The target was a MoaF-like domain-containing protein from Bacteroidota.

Target sequence: MKNSLTGKTFLADLGAFKSELFFESENSLVFKIVDGGGPGEQGHTEKVQITISQVRPQVYMVAWKEATGATVTHIEDHENGILYSNATLPDGSFYPMKGTIRIL

Starting nanobody, numbered sequentially along the chain: QVQLVESGGGLVQAGGSLRLSCGASGTFEYLIRLGWYRQASGKQRELVASIIFYGITFYADSVKGRFTISRDNAKNTVYLQMNSLKPEDTAVYYCKANYYDQDDDDDYWGQGTQVTVSS

Computed backbone of the complex, before any changes:
């Protein structure tokens, strides 16, 4: 079953920052770190290779490695607009985050 | 909870440099964003620079190219290197921290450190 995220852009709001998630293909994502609209808090964009697993209808686990060596795992509940995002940096620091996700 | 203590302020002549430090104590993990704000007398507090846990930095236009924010995780410290200081940089500088977004979305602020730039 093909995932329903491809070709769509979502806003991930993790409280302390936001990102736009463009699912370019079934195995690639472009994320852009954005702020609540302030020009000094926008900018970083990166294309990553992703692994997607459908946990159930409208709920996906999305995982990737970033150029820095950081790893990110999302649980994206698109039915209820809930996002869990775990980031682990190369130095081993760990950031379990919860927020919202919505289509743009 | 996080406790923030700023240091490094003082009096400096225009064109000079200062380095501000913000030591974070308590639970340092899960600090998603750290930043510096400033408030000049009679003005609203404004963002100067911030850094998220990724190391991605943001700067106000008025300080770009002159100020650099950095983070030293081993020392639980955030720095603001201020170069080419101008009298208009005179303000109280505050360190700010944000936790990750569970049920704790309060901002944490330091007490502030005065920076005075003489002409």
């Amino acid at each position: 079953m093909k995932n329903s995220l491809t070709g769509k852009t979502f806003l991930a709001d993790l409280g302390a920052f936001k990102s736009e998630l463009f699912f370019e293909s079934e195995n690639s994502l472009v994320f852009k770190i954005v702020d609540g609209g302030g020009p000094g808090e926008q900018g970083h964009t990166e294309k990553v290779q992703i692994t997607i697993s459908q946990v159930r209808p409208q709920v996906y686990m999305v995982a990737w490695k970033e150029a820095t060596g950081a790893t990110v795992t999302h649980i994206e509940d698109h039915e209820n607009g809930i996002l869990y995002s775990n980031a682990t940096l190369p130095d081993g620091s760990f950031y379990p985050m919860k927020g919202t996700i919505r289509i743009l | 909870q996080v406790q923030l203590v700023e240091s490094g302020g003082g009096l400096v002549q225009a064109g000079g440099s200062l380095r501000l430090s913000c030591g974070a104590s308590g639970t340092f993990e899960y600090l998603i964003r750290l930043g510096w704000y400033r408030q000049a007398s009679g003005k609203q507090r404004e963002l100067v620079a911030s850094i998220i846990f990724y190391g991605i930095t943001f700067y106000a236009d008025s300080v770009k190219g002159r100020f650099t924010i950095s983070r030293d995780n081993a020392k639980n410290t955030v720095y603001l290197q201020m170069n080419s200081l101008k009298p208009e940089d005179t303000a109280v500088y505050y360190c700010k921290a944000n936790y990750y977004d569970q049920d704790d979305d309060d901002d944490y602020w330091g007490q502030g450190t005065q920076v005075t730039v003489s002409s």

The structures and binding effects that follow may be plausible, but all were computed and none measured.

## Mutant 1: Y30H

We began in the nanobody's CDR1, where Tyr30 rested on the target's Pro96. Carrying Y30H, the predicted complex appeared as stable as the starting design, which remained our template. Histidine kept the proline contact, and the binder's Asn98 picked up the target's Ala16. A smaller ring evidently served just as well.

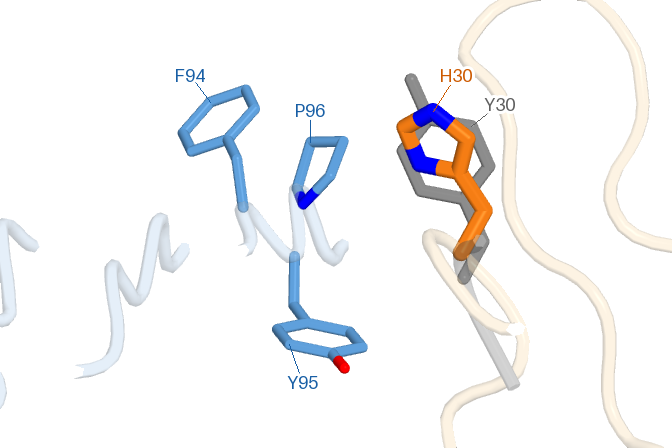
Y30H beside target Phe94, Tyr95 and Pro96, with the old side chain gray, the new one orange and the target's residues blue. Throughout, dashed lines are the polar contacts of just the one model drawn; the text follows the consensus of the predictions, so the two can differ.

## Mutant 2: Y30L, I52N, F58Y

Along with Tyr30, this mutant changed two CDR2 residues: Ile52, which grazed the target's Ile33, and Phe58, which lay against its Gly40 and Gln42. Against the target, the variant was predicted to perform worse than the template. No reliable binding arrangement emerged, so the loss could not be traced to any one replacement.

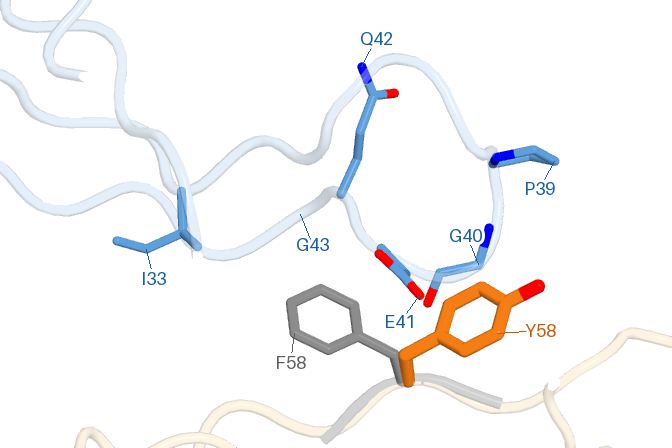
F58Y laid onto the template's pose, near target Ile33 and Pro39 through Gly43.

## Mutant 3: I32L

Ile32, in CDR1, nestled against the target's Ala16, Phe17, Tyr95 and Met97. Basically, I32L left predicted binding where it was, and the template stood. Leucine let go of Phe17 but held the others, suggesting that this greasy patch tolerated either shape.

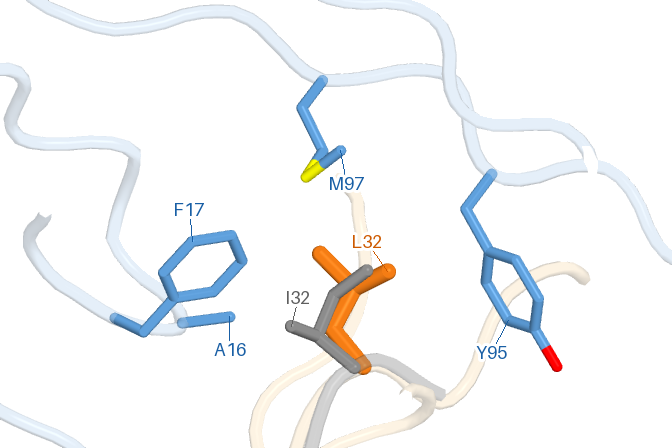
I32L among target Ala16, Phe17, Tyr95 and Met97.

## Mutant 4: Y30Q, F53H, Y54R

Here Tyr30 changed together with two CDR2 aromatics. Phe53 sat among the target's Phe17, Ala87, Leu89, Tyr95 and Met97, while Tyr54 hydrogen-bonded to its Glu66. Carrying these replacements, the modelled complex appeared less stable than the template. Its geometry was uncertain. A polar histidine may have suited that hydrophobic pocket poorly, though it was not tested alone.

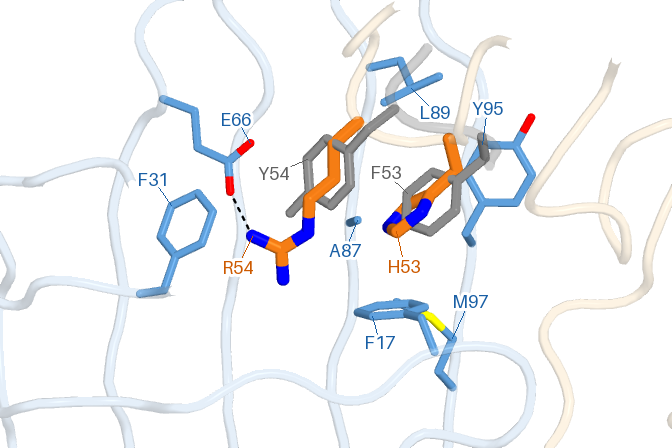
F53H and Y54R, with target Phe17, Glu66, Leu89, Tyr95 and Met97.

## Mutant 5: L31R, F53Y, F58Y, Y59Q

The binder's Phe53 and Phe58 each gained a hydroxyl. Also replaced were Leu31 in CDR1 and Tyr59 in CDR2, which brushed the target's Tyr95 and Gly40, respectively. This variant performed worse than the template in the prediction, and could not be placed with confidence. Burying a hydroxyl at position 53 was one possible cost among several.

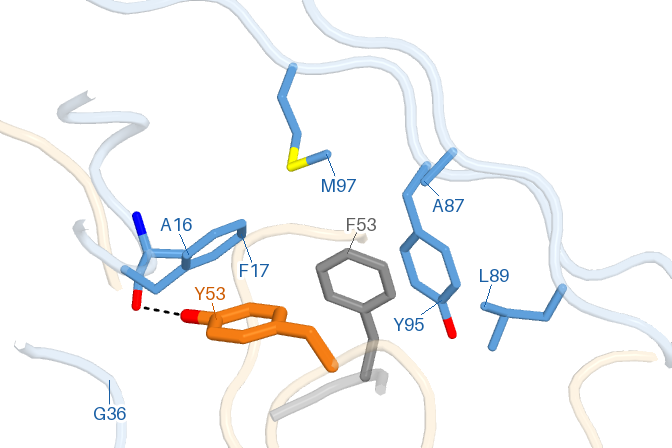
F53Y among target Phe17, Ala87, Leu89, Tyr95 and Met97.

## Mutant 6: S50L

Ser50, in CDR2, had no lasting contact with the target. S50L pushed predicted binding downward and left the pose unresolved. Contacts did not explain this, but leucine might have crowded neighboring binder residues or the target's glycine-rich loop.

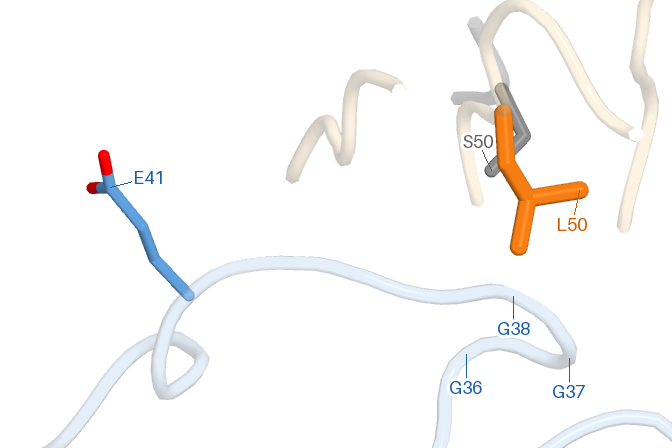
S50L near target Gly36, Gly37, Gly38 and Glu41.

## Mutant 7: Y54F

This replacement removed the hydroxyl from the binder's Tyr54, the partner of the target's Glu66. With Y54F, the computed complex appeared as stable as the template, which we kept. Phenylalanine lost the hydrogen bond and leaned on the target's Ile33 instead, so hydrophobic contact perhaps made up the difference.

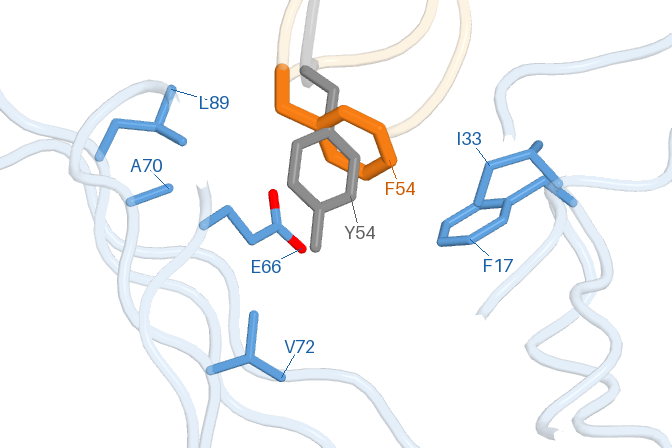
Y54F with target Ile33, Glu66, Val72 and Leu89.

## Mutant 8: R33E, Y59V, Y100L

Arg33, in CDR1, lay against the target's Ala16 and hydrogen-bonded to its backbone. Tyr59 skimmed the target's Gly40, and Tyr100, in CDR3, its Pro96 and Met97. Against the target, the variant was expected to perform worse than the template. There was no trustworthy pose, but glutamate near the target's acidic Asp35 and Glu41 was a plausible liability.

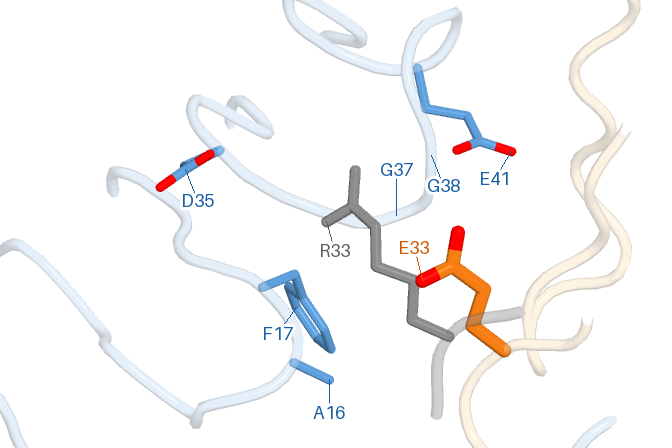
R33E near target Ala16, Phe17, Asp35 and Glu41.

## Mutant 9: Y30W, I52L, F53I, D101V

The binder's Tyr30 on target Pro96, its lightly engaged Ile52 and its pocket-bound Phe53 all changed, as did CDR3's Asp101, which just reached the target's Lys98. Basically, the set lowered predicted binding. The nanobody found no dependable placement. Losing the ring at position 53 may have contributed, although the effects could not be separated.

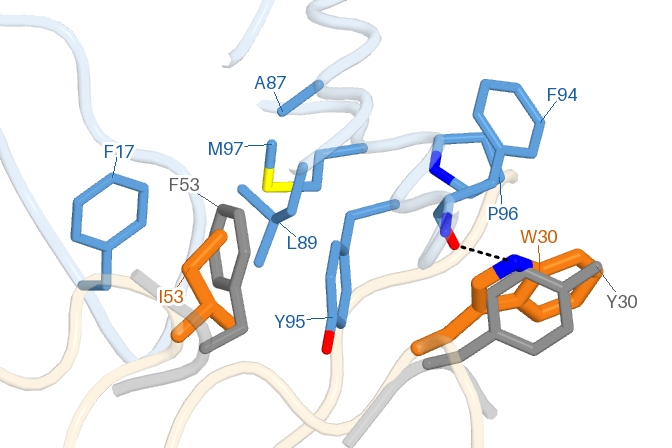
F53I and Y30W, with target Phe17, Leu89 and Phe94 through Met97.

## Mutant 10: F58A

This mutant took away the binder's Phe58 ring, which lay along the target's Gly40 and Gln42. Carrying F58A, the modelled complex appeared as stable as the template, so nothing was carried forward. Alanine touched the target's Gly38 and Glu41 instead. The ring had apparently contributed little on this polar loop.

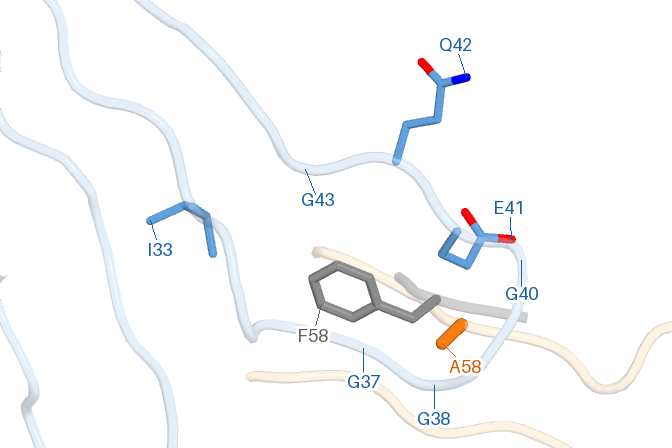
F58A beside target Gly38, Gly40, Glu41 and Gln42.

## Mutant 11: F58K

The same binder ring, over target Gly40 and Gln42, now became a lysine. The F58K variant was predicted to perform better than the template, and took its place. The pose shifted, Lys58 hydrogen-bonded to the backbone of the target's Asp35, and the binder's Arg33 formed a salt bridge with that aspartate. Since alanine had changed little, the gain probably came from adding a flexible, positive hydrogen-bond donor beside an acidic loop.

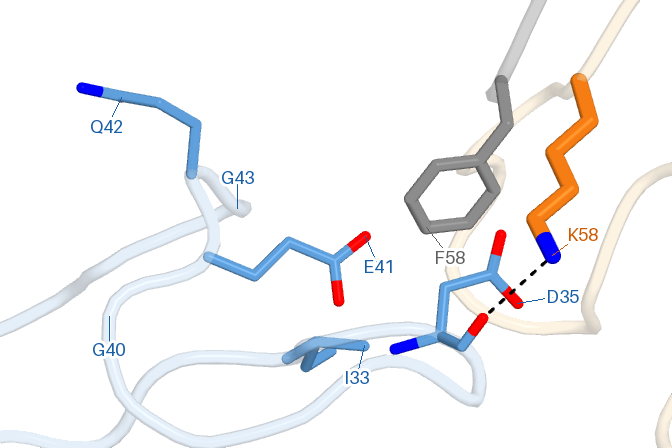
F58K near target Asp35, Gly40, Glu41 and Gln42.

## Mutant 12: E29L, Y30M, Y100L

In the new template, CDR1's Glu29 grazed the target's Phe94 and Tyr95, and Tyr30 still met its Pro96. The binder's Tyr100 now lay on target Met97 and Lys98, hydrogen-bonding to the lysine's backbone. These replacements pushed predicted binding sharply downward, leaving no credible pose. Leucine could not supply Tyr100's ring or hydroxyl, which may explain part of the drop.

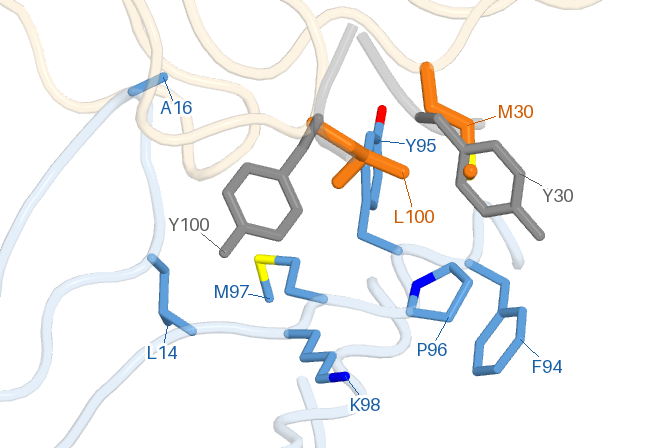
Y100L and Y30M along target Phe94 through Lys98.

## Mutant 13: Y30G, I52L, I56W, D105N

Tyr30 was again on the target's Pro96. In CDR2, Ile52 brushed the target's Ile33 and Asp35, and Ile56 touched its His44; CDR3's Asp105 had no steady partner. Carrying all four replacements, the predicted complex appeared far more stable, and this mutant became the template.

The nanobody repositioned. Gly30 made a backbone-to-backbone hydrogen bond with the target's Phe94, Leu52 reached its Phe17, and Trp56 covered its Ile33, Gly36 and Glu41. Asn105 lay against the target's Lys98 and hydrogen-bonded to the backbones of that residue and Leu14.

Elsewhere, the binder's Tyr54 gained target Leu89 and Lys58 gained target Gly37, while Ile32 lost target Phe17 and Tyr95. Arg33 traded its salt bridge for a hydrogen bond to the target's Gly36 backbone. Broader hydrophobic coverage and better backbone pairing probably outweighed the losses, but no single replacement could take the credit.

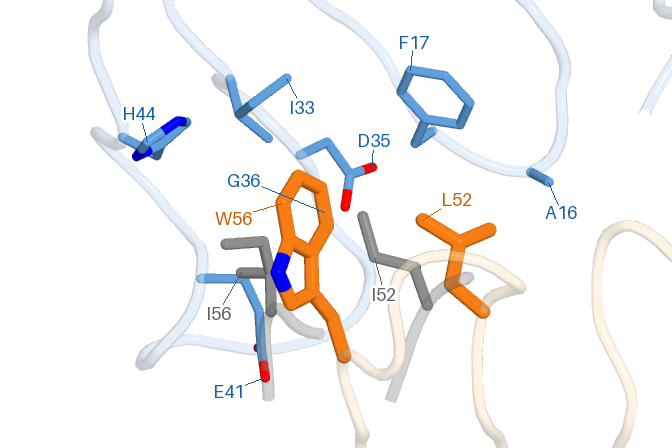
I56W and I52L, with target Phe17, Ile33, Gly36, Glu41 and His44.

## Mutant 14: I32Y, R33V, F53L, T57K

The binder's Ile32 now touched target Met97, Arg33 bonded to the target's Ala16 and Gly36 backbones, and Phe53 still filled its pocket. CDR2's Thr57 had a backbone hydrogen bond to target Glu41. Against the target, this variant was predicted to perform far worse than the template. Its placement was unreliable. Tyrosine may have crowded position 32, or leucine underfilled the pocket.

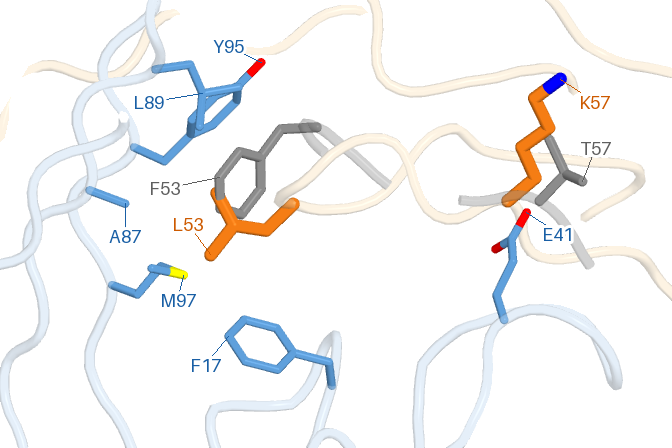
F53L and T57K, with target Phe17, Glu41, Leu89, Tyr95 and Met97.

## Mutant 15: L52R

The binder's Leu52 rested against the target's Phe17. Basically, L52R alone sent predicted binding steeply downward. No convincing pose remained. A long, charged side chain was probably hard to accommodate beside that hydrophobic ring, even with the target's Asp35 nearby.

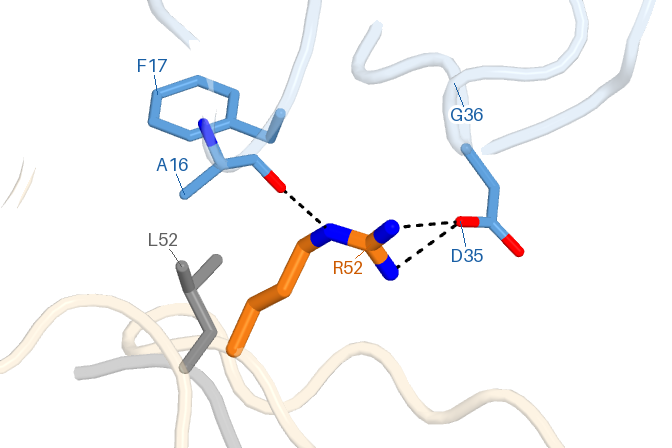
L52R near target Ala16, Phe17, Asp35 and Gly36.

## Mutant 16: R33V, T57K, Y100W

The binder's Arg33, bonded to target Ala16 and Gly36, and Thr57, bonded to target Glu41, changed again. So did Tyr100, which spanned the target's Pro96 through Lys98. Carrying these replacements, the modelled complex appeared far less stable than the template.

Trp100 kept the same partners, but Val33 only touched target Ala16, and Lys57 merely grazed target Gly37. The binder's Lys58 gained a salt bridge to target Asp35, while framework Asn73 lost its hydrogen bond to target Tyr95. Lost hydrogen bonds may have mattered, though the cause was not isolated.

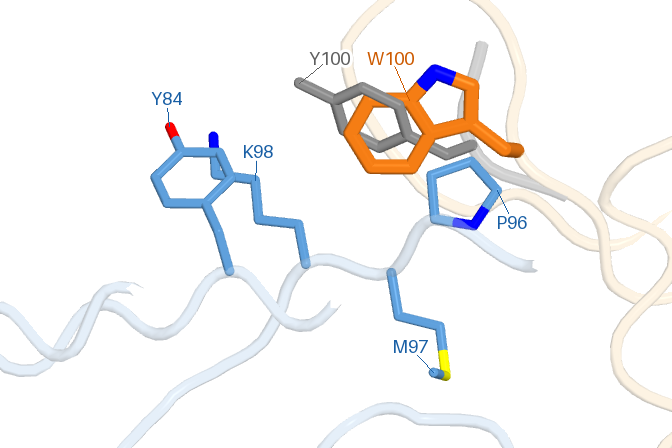
Y100W beside target Tyr84, Pro96, Met97 and Lys98.

## Mutant 17: E29T, L31Q, N98G, D103N

In CDR1, Glu29 lay on the target's Phe94 and Pro96, and Leu31 skimmed its Tyr95. In CDR3, Asn98 just reached the target's Ala16, and Asp103 had a backbone hydrogen bond to its Lys98. The variant performed far worse than the template in the prediction, with no well-defined pose. These mostly modest contacts did not explain so large a loss; altered loop shapes might.

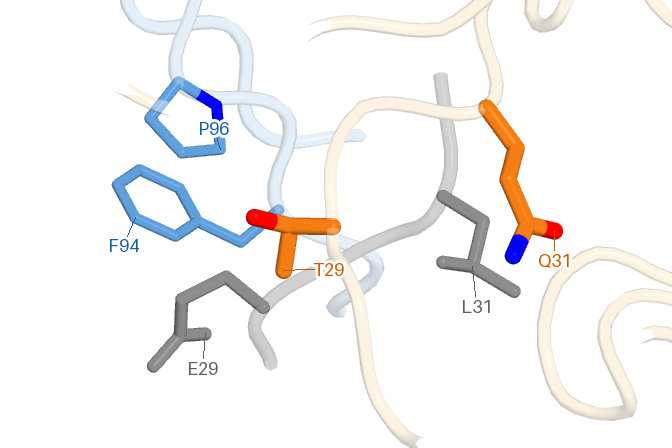
E29T and L31Q near target Phe94 and Pro96.

## Mutant 18: E29S, R33L, D103L

Three charged binder residues changed: Glu29 on target Phe94 and Pro96, Arg33 bonded to target Ala16 and Gly36, and Asp103 bonded to target Lys98. Together, the replacements pushed predicted binding upward, giving us a new template.

Ser29 kept the proline contact, Leu33 sat against the alanine, and Leu103 preserved the backbone bond. Arg33's hydrogen bonds were therefore dispensable here, and their loss alone was unlikely to explain mutant 16. The contacts gave no clear reason for the gain, but burying fewer charges may have helped.

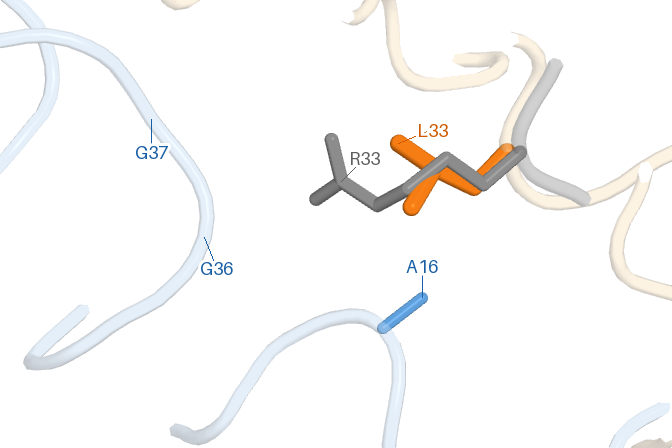
R33L beside target Ala16, Gly36 and Gly37.

## Mutant 19: L52I, F53L, N105E

The binder's Leu52 and Phe53 both touched the target's Phe17, while Asn105 bonded to its Leu14 and Lys98 backbones. Carrying these replacements, the predicted complex appeared far less stable than the template, and its arrangement was uncertain. Glutamate's side chain could not donate hydrogen bonds as asparagine's could, and the hydrophobic fit may also have loosened.

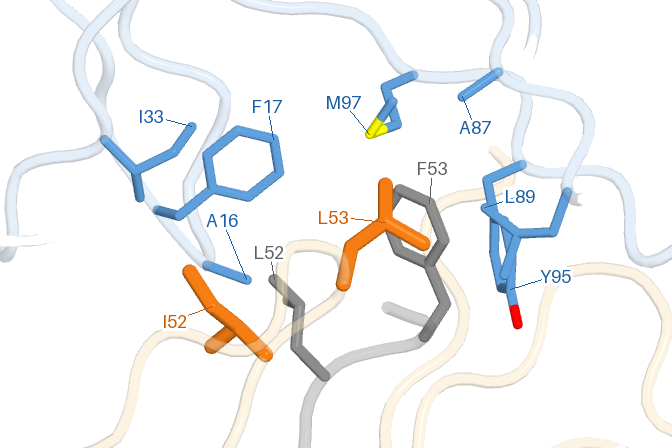
F53L and L52I, with target Phe17, Ile33, Leu89, Tyr95 and Met97.

## What the predictions favored

The best design was mutant 18, which was predicted to bind far better than the start and had a confidently modelled interface. It carried E29S, Y30G, R33L, I52L, I56W, F58K, D103L and D105N.

Final sequence: QVQLVESGGGLVQAGGSLRLSCGASGTFSGLILLGWYRQASGKQRELVASILFYGWTKYADSVKGRFTISRDNAKNTVYLQMNSLKPEDTAVYYCKANYYDQLDNDDYWGQGTQVTVSS

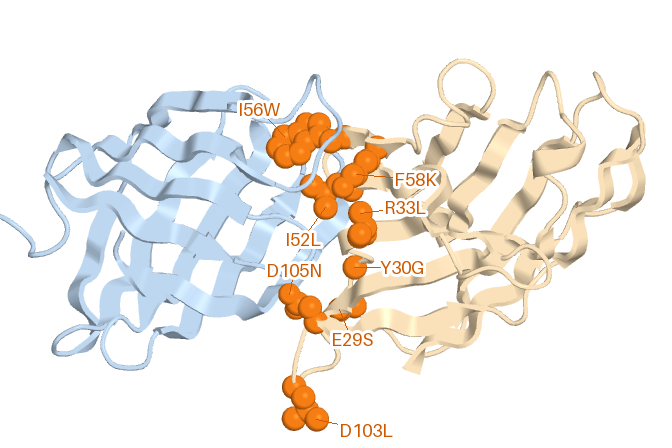
The whole final complex, with the target pale blue, the binder pale orange and the side chains that differ from the start as orange spheres.

The predictions favored a hydrophobic center, with the binder's Phe53 among the target's Phe17, Ala87, Leu89, Tyr95 and Met97. Every mutant that replaced this ring fared worse, though all carried other changes. Around it, aliphatic binder residues at 32, 33 and 52 met target Met97, Ala16 and Phe17, respectively. Aromatics extended the surface: Tyr54 by target Glu66 and Leu89, Trp56 on target Ile33 and His44, and Tyr100 on target Pro96 and Lys98.

At the edges, the models favored uncharged partners: the binder's Asn105 and the backbone at 103 bonded to the target's Lys98 region, and framework Asn73 to its Tyr95. Small residues served at binder positions 29 and 30. Lysine at 58 helped beside the acidic loop, although it was not among the final design's main contacts.

The clearest things to avoid in the binder were arginine at 52 and leucine at 50, each of which lowered predicted binding alone. Glutamate at 33 or 105, lysine at 57 and replacements of Tyr100 were also disfavored, but only in combination with other changes.